# Shaping a nanobody against the protease Prp

Target, the ribosomal processing cysteine protease Prp from Eubacteriales: MIRVTIMQDSLGEPVGFVTEGHAEYAEAGRDIICAAVSVLVLNAVNSVEQFTEDGFQAEQEQESGKIRFHFTEEPSVSGRLLIRSMILGLEQIQEEYGTDYLRLQFEEV

Starting nanobody: QVQLQESGGGLVQAGGSLRLSCAASGTPIFLLIVGWYRQAPGKERELVAGILNAGHTSYADSVKSRFTISRDNAKNTVYLQMNSLKPEDTAVYYCAALRVGGLSFDYWGQGTQVTVSS

Modelled complex:
């Protein structure tokens, strides 16, 4: 099971996220859900870097594959939109395949 | 912008080993899909090994079990360990990458020569 936690500010705007529950994606040369989640998450981070001037930090733990992302400043409209686009894709995966495979959560920070 | 720099090539006798390094700069390497390609004289460039963002690896049949690709996020570097080298492994080896979400390998190193003598 993959867990994605979206951190929100007091206005409900996304300011960061954490992904966990890999790699052992190791089953997974065939685990299409893990591949889809990875593409959505990393495409969002790449898009923030390539298409916005927003400050952020992103890192991946070597062994677990855990990814942490957060904006270091107030995110632009474009930065927020890119993260909302990621969330849309993740919600669609969770709805299609159920929470046994992907669990999307939201936490206020 | 992403830049890739290979190192570790050279001349080695058949049966020997080399380790190639691909140091990335400009972006964290976990945001990239990284592959090693090789090109022998008069041949087309071929994918030898690849490593996905999640650490999943793939290999060409001709090098399977002899070559191992790995990634060190702290050093922002991908490695290709080449064991049991054969003369047919002689080629220029290129590190190449694409951003996850991209359509093609857009970033290429300059290449490093590997020569395996009999």
């Amino acid at each position: 099971m993959i867990r994605v936690t979206i951190m929100q500010d007091s206005l409900g705007e996304p300011v960061g996220f954490v992904t966990e529950g890999h790699a052992e994606y190791a089953e997974a040369g065939r685990d299409i859900i893990c591949a889809a989640v990875s593409v959505l998450v990393l495409n969002a981070v790449n898009s923030v870097e390539q298409f916005t001037e927003d400050g952020f930090q992103a890192e991946q733990e070597q062994e677990s594959g855990k990814i942490r992302f957060h904006f270091t400043e107030e995110p632009s409209v474009s930065g927020r939109l890119l993260i909302r686009s990621m969330i849309l894709g993740l919600e669609q995966i969770q709805e299609e395949y159920g929470t046994d495979y992907l669990r999307l959560q939201f936490e206020e920070v | 912008q992403v830049q890739l720099q290979e190192s570790g090539g050279g001349l080695v006798q058949a049966g020997g080993s080399l380790r190639l390094s691909c140091a990335a700069s400009g972006t964290p390497i976990f945001l990239l899909i990284v592959g090693w390609y090789r090109q022998a004289p008069g041949k087309e460039r071929e994918l030898v090994a690849g490593i996905l963002n999640a650490g999943h690896t793939s290999y060409a049949d001709s090098v399977k079990s002899r070559f191992t690709i790995s990634r060190d996020n702290a050093k922002n570097t991908v490695y290709l360990q080449m064991n049991s080298l054969k003369p047919e492994d002689t080629a220029v080896y290129y590190c190449a990458a694409l951003r996850v979400g991209g359509l093609s390998f857009d970033y290429w190193g300059q290449g490093t020569q590997v020569t395996v003598s009999s």

The site on the target includes a helical stretch from Ala35 to Gln50, offering both hydrophobic and polar side chains, and a strand and loop from Ala58 to Gly65, rich in glutamate and glutamine. Numbering runs sequentially along each chain, with no antibody scheme applied.

All structures and binding outcomes here are predictions, with no measurements behind them. Each design is built on and compared with the template, the best sequence so far.

## Design 1

The nanobody takes two swaps, Pro28 to Arg in CDR1 and Ala54 to Val in CDR2. Neither old residue has known partners, since the starting sequence cannot be placed reliably on the target.

Computed binding goes up sharply, and this becomes the template. Arg28 forms a salt bridge with target Glu59, while Val54 grazes target Ser38. A positive charge plausibly suits the acidic strand, but the gain belongs to the pair.

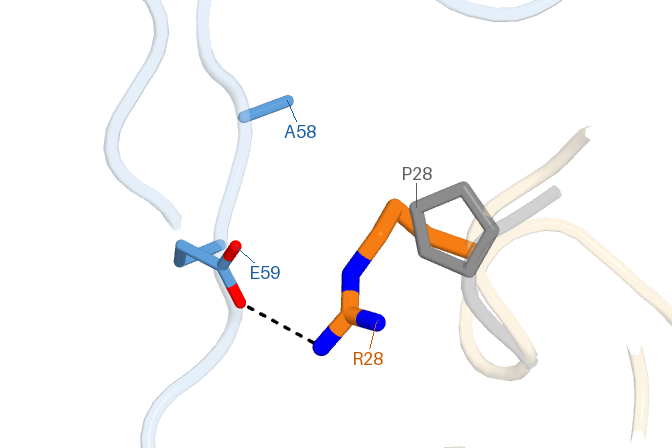
Pro28 to Arg near target Ala58 and Glu59, with the old side chain gray, the new one orange and the target's residues blue. In every panel, a dashed line is a polar contact in that particular model; only those that persist from model to model count as bonds in the text.

## Design 2

The swap is Leu31 to Ile in CDR1. The leucine rests against target Val45 and Asn46, with a backbone hydrogen bond to Asn46.

The design ranks far lower and is set aside. The model no longer settles on a binding pose. Isoleucine is the same size as leucine but branches closer to the backbone, so shape seems to matter here beyond hydrophobicity.

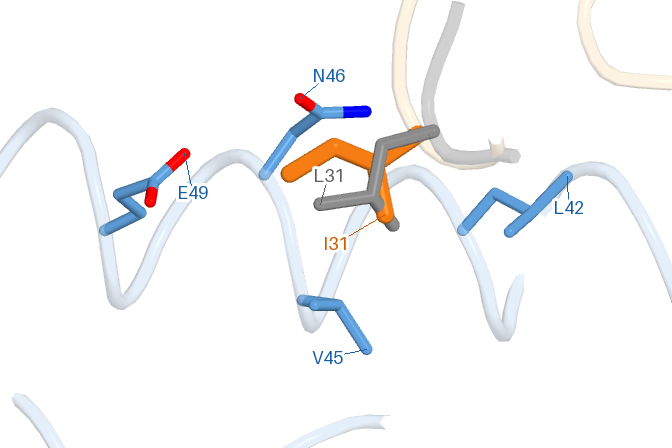
Leu31 to Ile beside target Leu42, Val45, Asn46 and Glu49.

## Design 3

Phe30 to Met in CDR1 comes with Arg99 to Lys in CDR3. Phe30 lies against target Leu42, Ala58, Glu59, Gln60 and Ile67. Arg99 leans on target Asn46, Glu49 and Gln50, with a hydrogen bond to Asn46 and a salt bridge to Glu49.

The pair is predicted to be very harmful, leaving no dependable pose. Methionine lacks the flat ring, and lysine keeps the charge but offers fewer hydrogen bond donors. Either loss could be responsible.

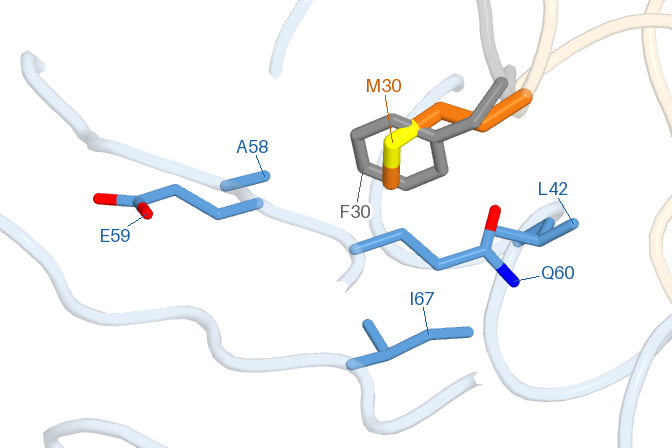
Phe30 to Met among target Leu42, Ala58, Glu59, Gln60 and Ile67.

## Design 4

This design tries Leu52 to Trp in CDR2, where the leucine makes no lasting contact with the target.

It ranks level with the template, which stays. The tryptophan finds no regular partner either, and the nanobody's Arg99 stops leaning on target Gln50. A large ring probably adds little unless it reaches a surface.

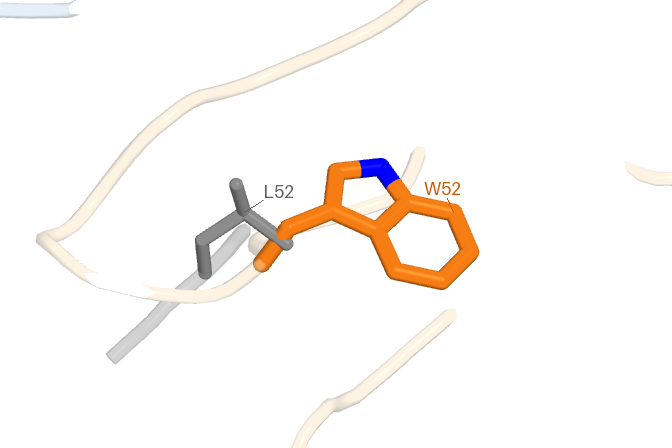
Leu52 to Trp, with no target residue near enough to draw.

## Design 5

The swaps are Arg28 to Leu and Arg99 to His. These arginines make the salt bridges to target Glu59 and Glu49, respectively.

The design is much less likely to bind, by the model, and its placement becomes uncertain. Leucine is uncharged, and histidine is short and mostly neutral, so losing both charge pairs at once is a likely cause.

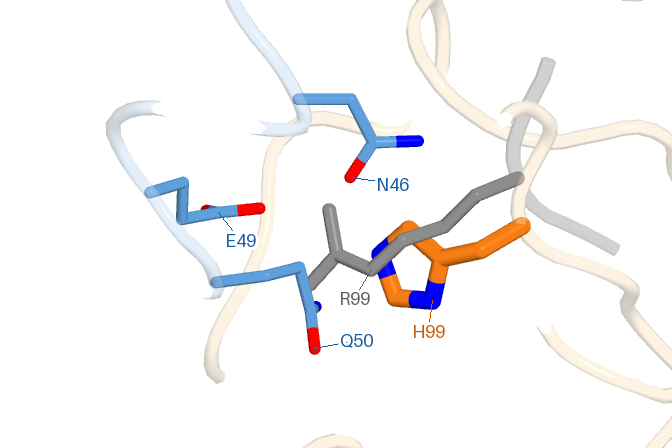
Arg99 to His facing target Asn46, Glu49 and Gln50.

## Design 6

CDR1 receives Gly26 to Pro and Arg28 to Ser. The glycine only brushes target Glu49, while the arginine pairs with target Glu59.

This scores below the template. Pro26 holds no regular contact, and Ser28 just reaches target Ala58. The missing salt bridge may explain the drop, though proline could also constrain the loop.

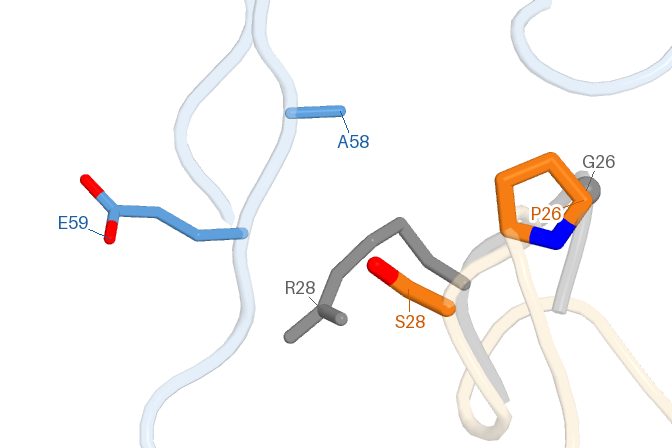
Arg28 to Ser and Gly26 to Pro, with target Ala58 and Glu59.

## Design 7

The single swap is His56 to Gln in CDR2. The histidine has no consistent partner on the target.

The change is predicted to be harmless, but brings no clear gain and is not adopted. Gln56 skims target Gly29. The position seems peripheral enough to accept either polar side chain.

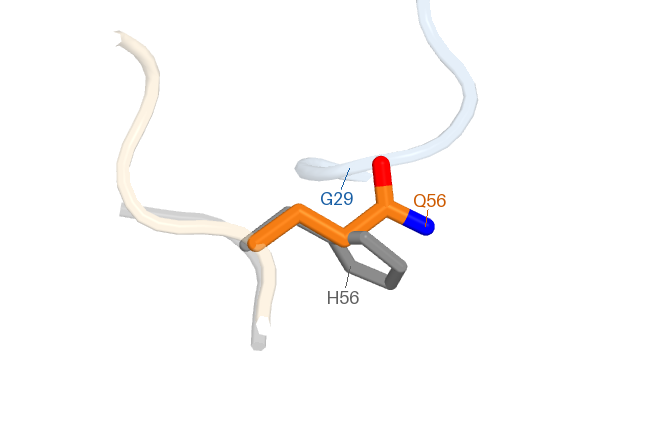
His56 to Gln near target Gly29.

## Design 8

Next is Gly101 to Ser in CDR3. The glycine makes only glancing contact with target Asn43.

Computed binding goes down steeply, and no clear pose remains. So faint a contact does not explain this. There may be no room for a side chain against the target helix, or CDR3 may need a backbone bend that glycine allows.

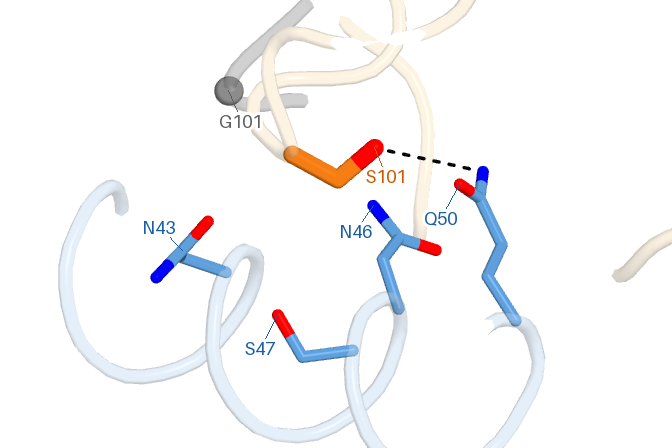
Gly101 to Ser beside target Asn43, Asn46, Ser47 and Gln50.

## Design 9

Thr27 to Arg in CDR1 accompanies Gly101 to Gln. The threonine hydrogen bonds to target Glu49, and the glycine sits at the edge of target Asn43.

The design scores far below the template and cannot be docked with confidence. Given design 8, replacing the glycine may be enough to account for this, so the effect of Arg27 stays unknown.

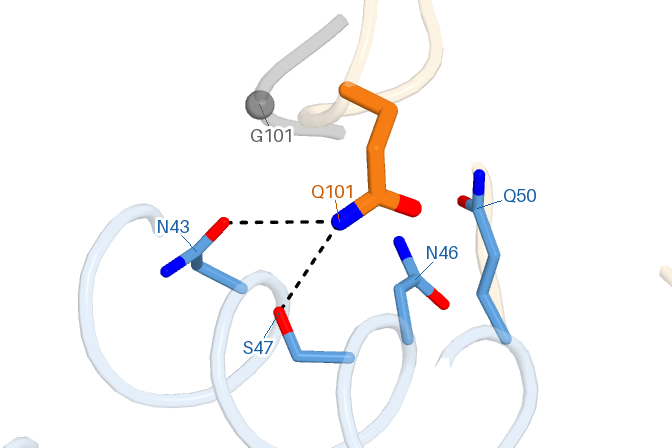
Gly101 to Gln beside target Asn43, Asn46, Ser47 and Gln50.

## Design 10

CDR1 takes three swaps: Gly26 to Met, Phe30 to Ile and Leu31 to Asn. Gly26 grazes target Glu49, Phe30 spans target Leu42 and the strand, and Leu31 covers target Val45 and Asn46.

The result ranks much lower, with its pose unresolved. Trading a ring for a smaller branched group and a leucine for a polar amide probably erodes the hydrophobic contact, though the three effects cannot be separated.

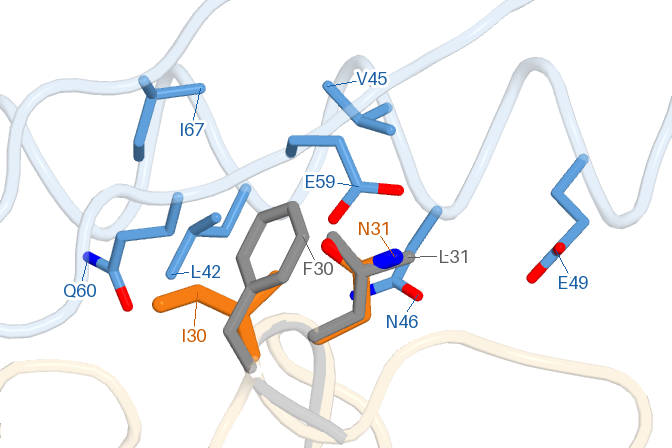
Phe30 to Ile and Leu31 to Asn, laid onto the template's pose near target Leu42, Val45, Asn46 and Gln60.

## Design 11

Arg28 to Ala is tried alone, at the position that forms the salt bridge with target Glu59.

The design is less likely to bind, by the model, and is dropped. Ala28 has no persistent contact. This isolates the arginine's contribution and suggests that its charge pair helps, although the nanobody can still be placed without it.

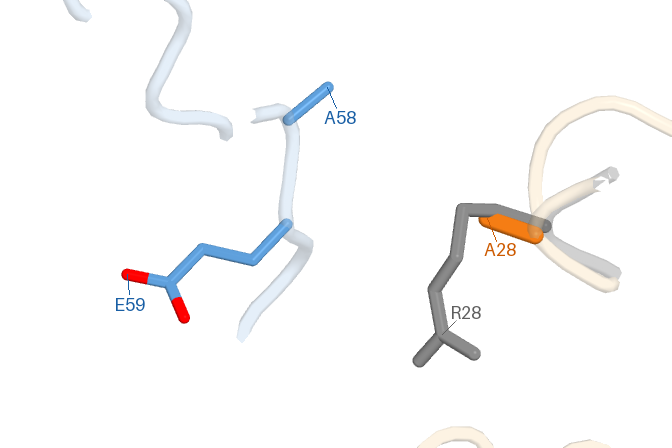
Arg28 to Ala opposite target Ala58 and Glu59.

## Design 12

The swap is Phe30 to Asn. The ring contacts target Leu42 and Ile67, along with the strand from Ala58 to Gln60.

This one change is predicted to be severely harmful, and the model loses the pose. A small polar amide probably cannot cover the surface the ring buries, and is itself costly to take out of water.

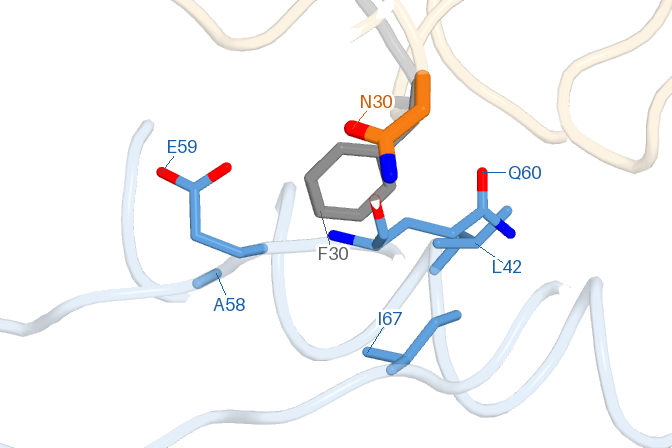
Phe30 to Asn, laid onto the template's pose among target Leu42, Ala58, Glu59, Gln60 and Ile67.

## Design 13

Arg28 to Gly is paired with Leu31 to Thr. The arginine reaches target Glu59, and the leucine nestles against target Val45 and Asn46.

Computed binding goes far down, with no trustworthy placement. The drop exceeds that of Arg28 to Ala. Threonine branches near the backbone as isoleucine does and may fit as poorly, though glycine could also loosen the loop.

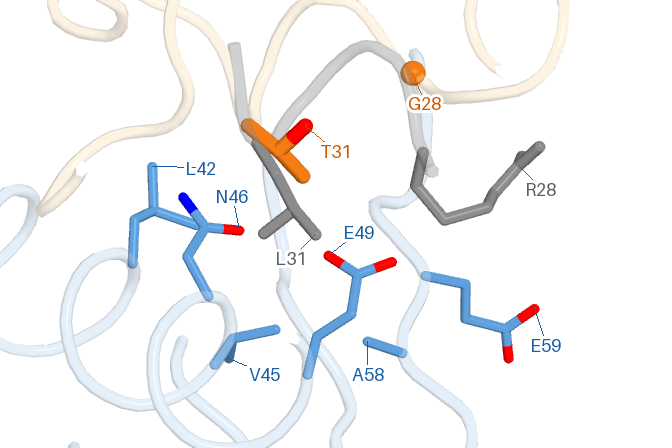
Leu31 to Thr and Arg28 to Gly near target Val45, Asn46, Ala58 and Glu59.

## Design 14

This design makes one swap in CDR2, Gly55 to Ala. The glycine holds no stable contact with the target.

It ranks higher and becomes the template. Ala55 lightly meets target Gly29, while the nanobody's Asn53 loses its contact with target Leu42. These changes hardly explain the gain. Alanine may instead steady or reposition CDR2.

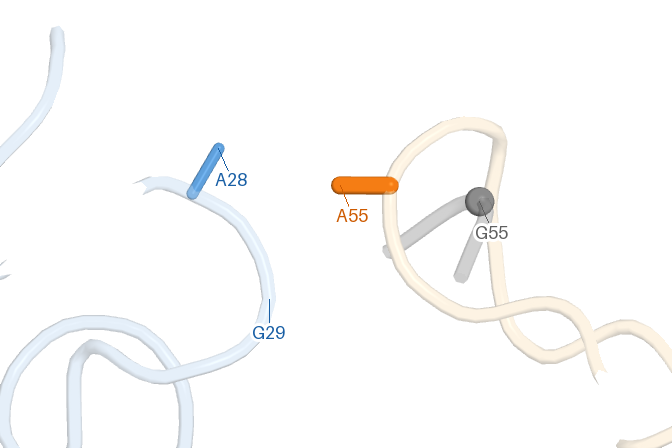
Gly55 to Ala near target Ala28 and Gly29.

## Design 15

The swaps are Leu31 to Phe, Arg99 to Gln and Gly101 to Pro. In the current template, Leu31 touches target Val45 and keeps its backbone bond to Asn46. Arg99 engages target Asn46, Glu49 and Gln50, and Gly101 skims target Asn43.

The design scores well below the template and has no settled pose. Extra bulk at 31, lost charge at 99 and a rigid backbone at 101 are all plausible causes.

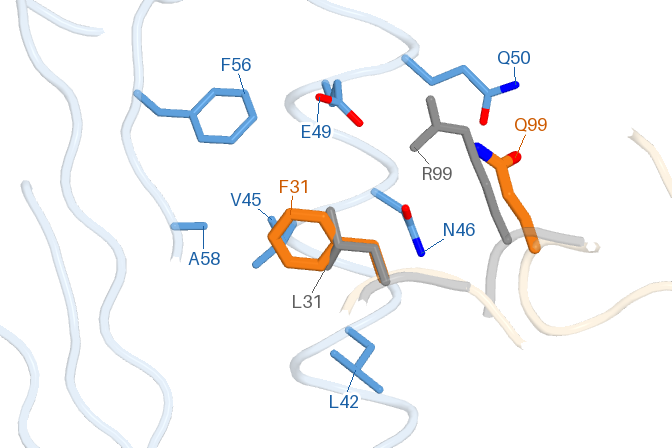
Arg99 to Gln and Leu31 to Phe, laid onto the template's pose near target Val45, Asn46, Glu49 and Gln50.

## Design 16

Thr27 to Lys comes with Phe30 to Val. The threonine hydrogen bonds to target Glu49, and the ring sits against target Leu42, Ile67 and the strand.

By the model, this is far less likely to bind, and its position on the target is unclear. Valine is hydrophobic but probably too short to stand in for the ring. Whether lysine could pair with Glu49 remains open.

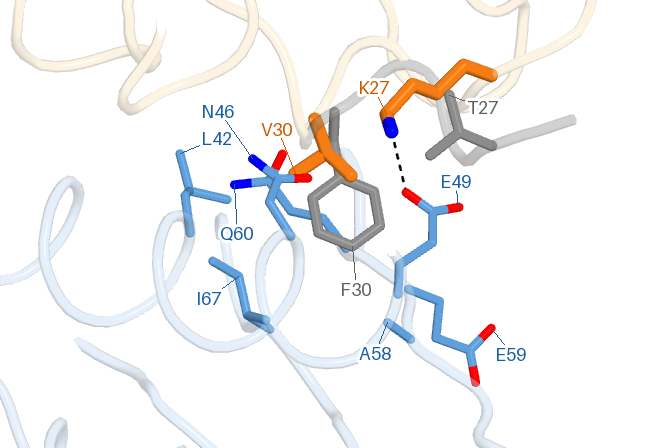
Phe30 to Val and Thr27 to Lys near target Leu42, Glu49, Ala58, Gln60 and Ile67.

## Design 17

CDR2 takes Leu52 to Trp, Asn53 to Asp and His56 to Gln. Leu52 and Asn53 have no regular target partners, while His56 now rests on target Gly29.

Computed binding goes up, and all three swaps enter the template. Trp52 lies against target Ala35, Ser38 and Val39, Asp53 hydrogen bonds to target Ser38 and Gln60, and Gln56 just brushes target Gly29. Elsewhere, Leu31 regains side contact with target Asn46, and Phe30 lets go of target Ile67.

Trp52 and Gln56 each made no difference alone, before Ala55 was present. Perhaps Asp53, a good hydrogen bond acceptor, holds the loop where the ring can reach the helix, but no design tests it separately.

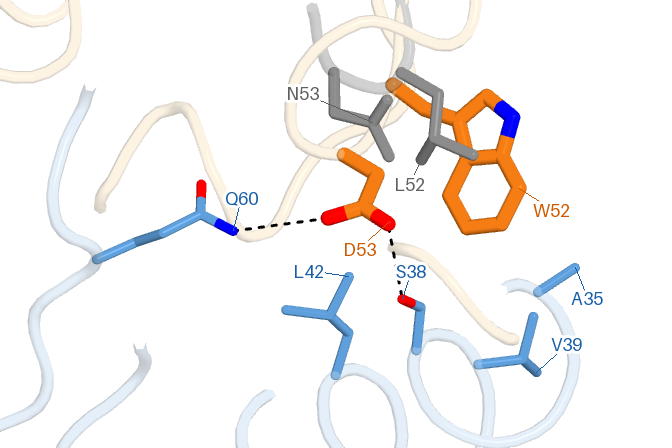
Leu52 to Trp and Asn53 to Asp beside target Ala35, Ser38, Val39, Leu42 and Gln60.

## Design 18

Phe30 to Ser is combined with Asp53 to Glu. The ring contacts target Leu42, Ala58, Glu59 and Gln60, and the aspartate bonds to target Ser38 and Gln60.

The design ranks far lower, and the pose is no longer reliable. Losing the ring could suffice, as in design 12. The longer glutamate might overshoot its partners, but its share is unknown.

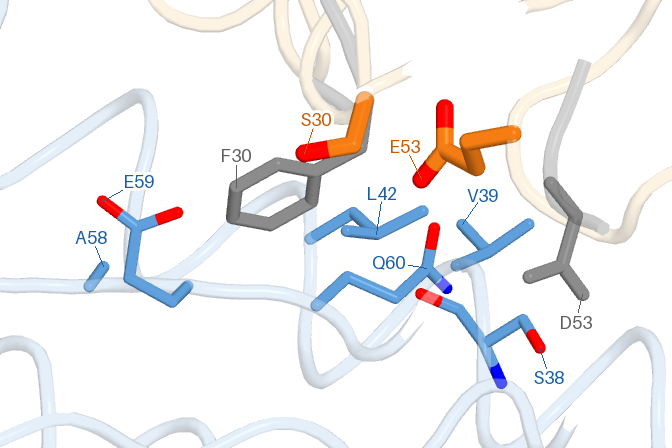
Asp53 to Glu and Phe30 to Ser, laid onto the template's pose near target Ser38, Leu42, Ala58 and Gln60.

## Design 19

The swaps are Leu31 to His and Gly101 to Ser. The leucine sits on target Val45 and Asn46, and the glycine grazes target Asn43.

Together they are predicted to be very harmful, and no convincing pose emerges. Ser101 alone did as much to an earlier template. A polar ring at 31 may also suit Val45 poorly.

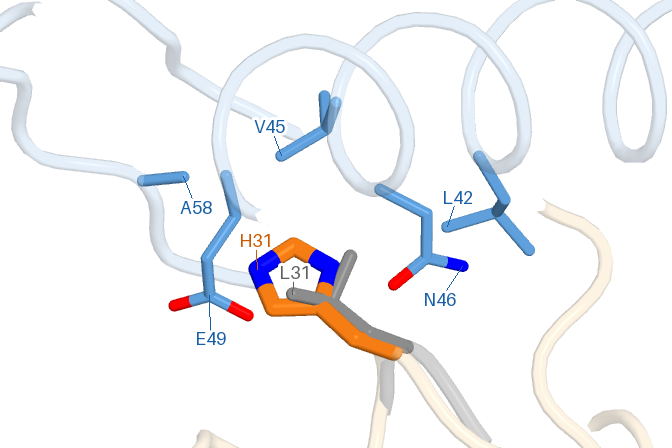
Leu31 to His, laid onto the template's pose near target Leu42, Val45, Asn46 and Glu49.

## The resulting nanobody

Design 17 is the best overall: QVQLQESGGGLVQAGGSLRLSCAASGTRIFLLIVGWYRQAPGKERELVAGIWDVAQTSYADSVKSRFTISRDNAKNTVYLQMNSLKPEDTAVYYCAALRVGGLSFDYWGQGTQVTVSS

It carries Arg28, Trp52, Asp53, Val54, Ala55 and Gln56, ranks far higher than the start and has a confidently predicted interface.

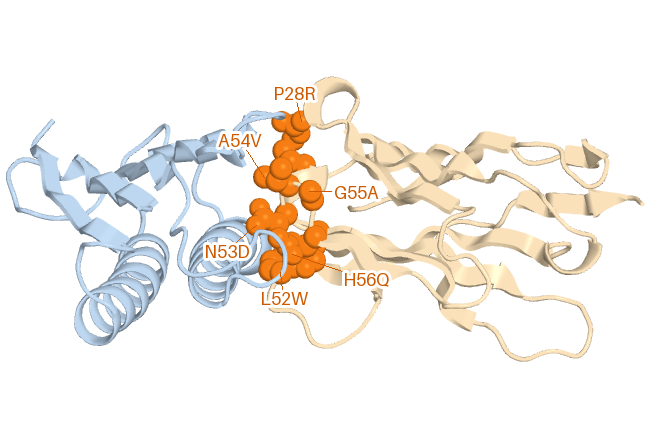
The whole final complex, target pale blue and nanobody pale orange, with side chains that differ from the start as orange spheres.

## What the predictions favor

The target appears to want a hydrophobic anchor from CDR1: an aromatic ring at nanobody position 30, between target Leu42 and the strand, and a leucine at 31 against target Val45 and Asn46. Around it, the predictions favor arginines at 28 and 99 facing target Glu59 and Glu49, with Thr27 also bonding to Glu49. Of those three, only Arg28 is tested alone.

In CDR2, the model prefers alanine to glycine at 55. It also favors a combination with a large ring at 52 on the target helix and a short acceptor at 53 between target Ser38 and Gln60, while Val54 meets target Gly65. Some contacts are never varied: nanobody Val100 rests on target Val39 and Leu42 with a backbone bond to Asn46, and framework Arg71 and Asn73 hydrogen bond to target Gln60 and Gln62.

The predictions argue against shrinking Phe30 or making it polar, reshaping Leu31, removing the charges that face the glutamates, and putting a side chain on Gly101.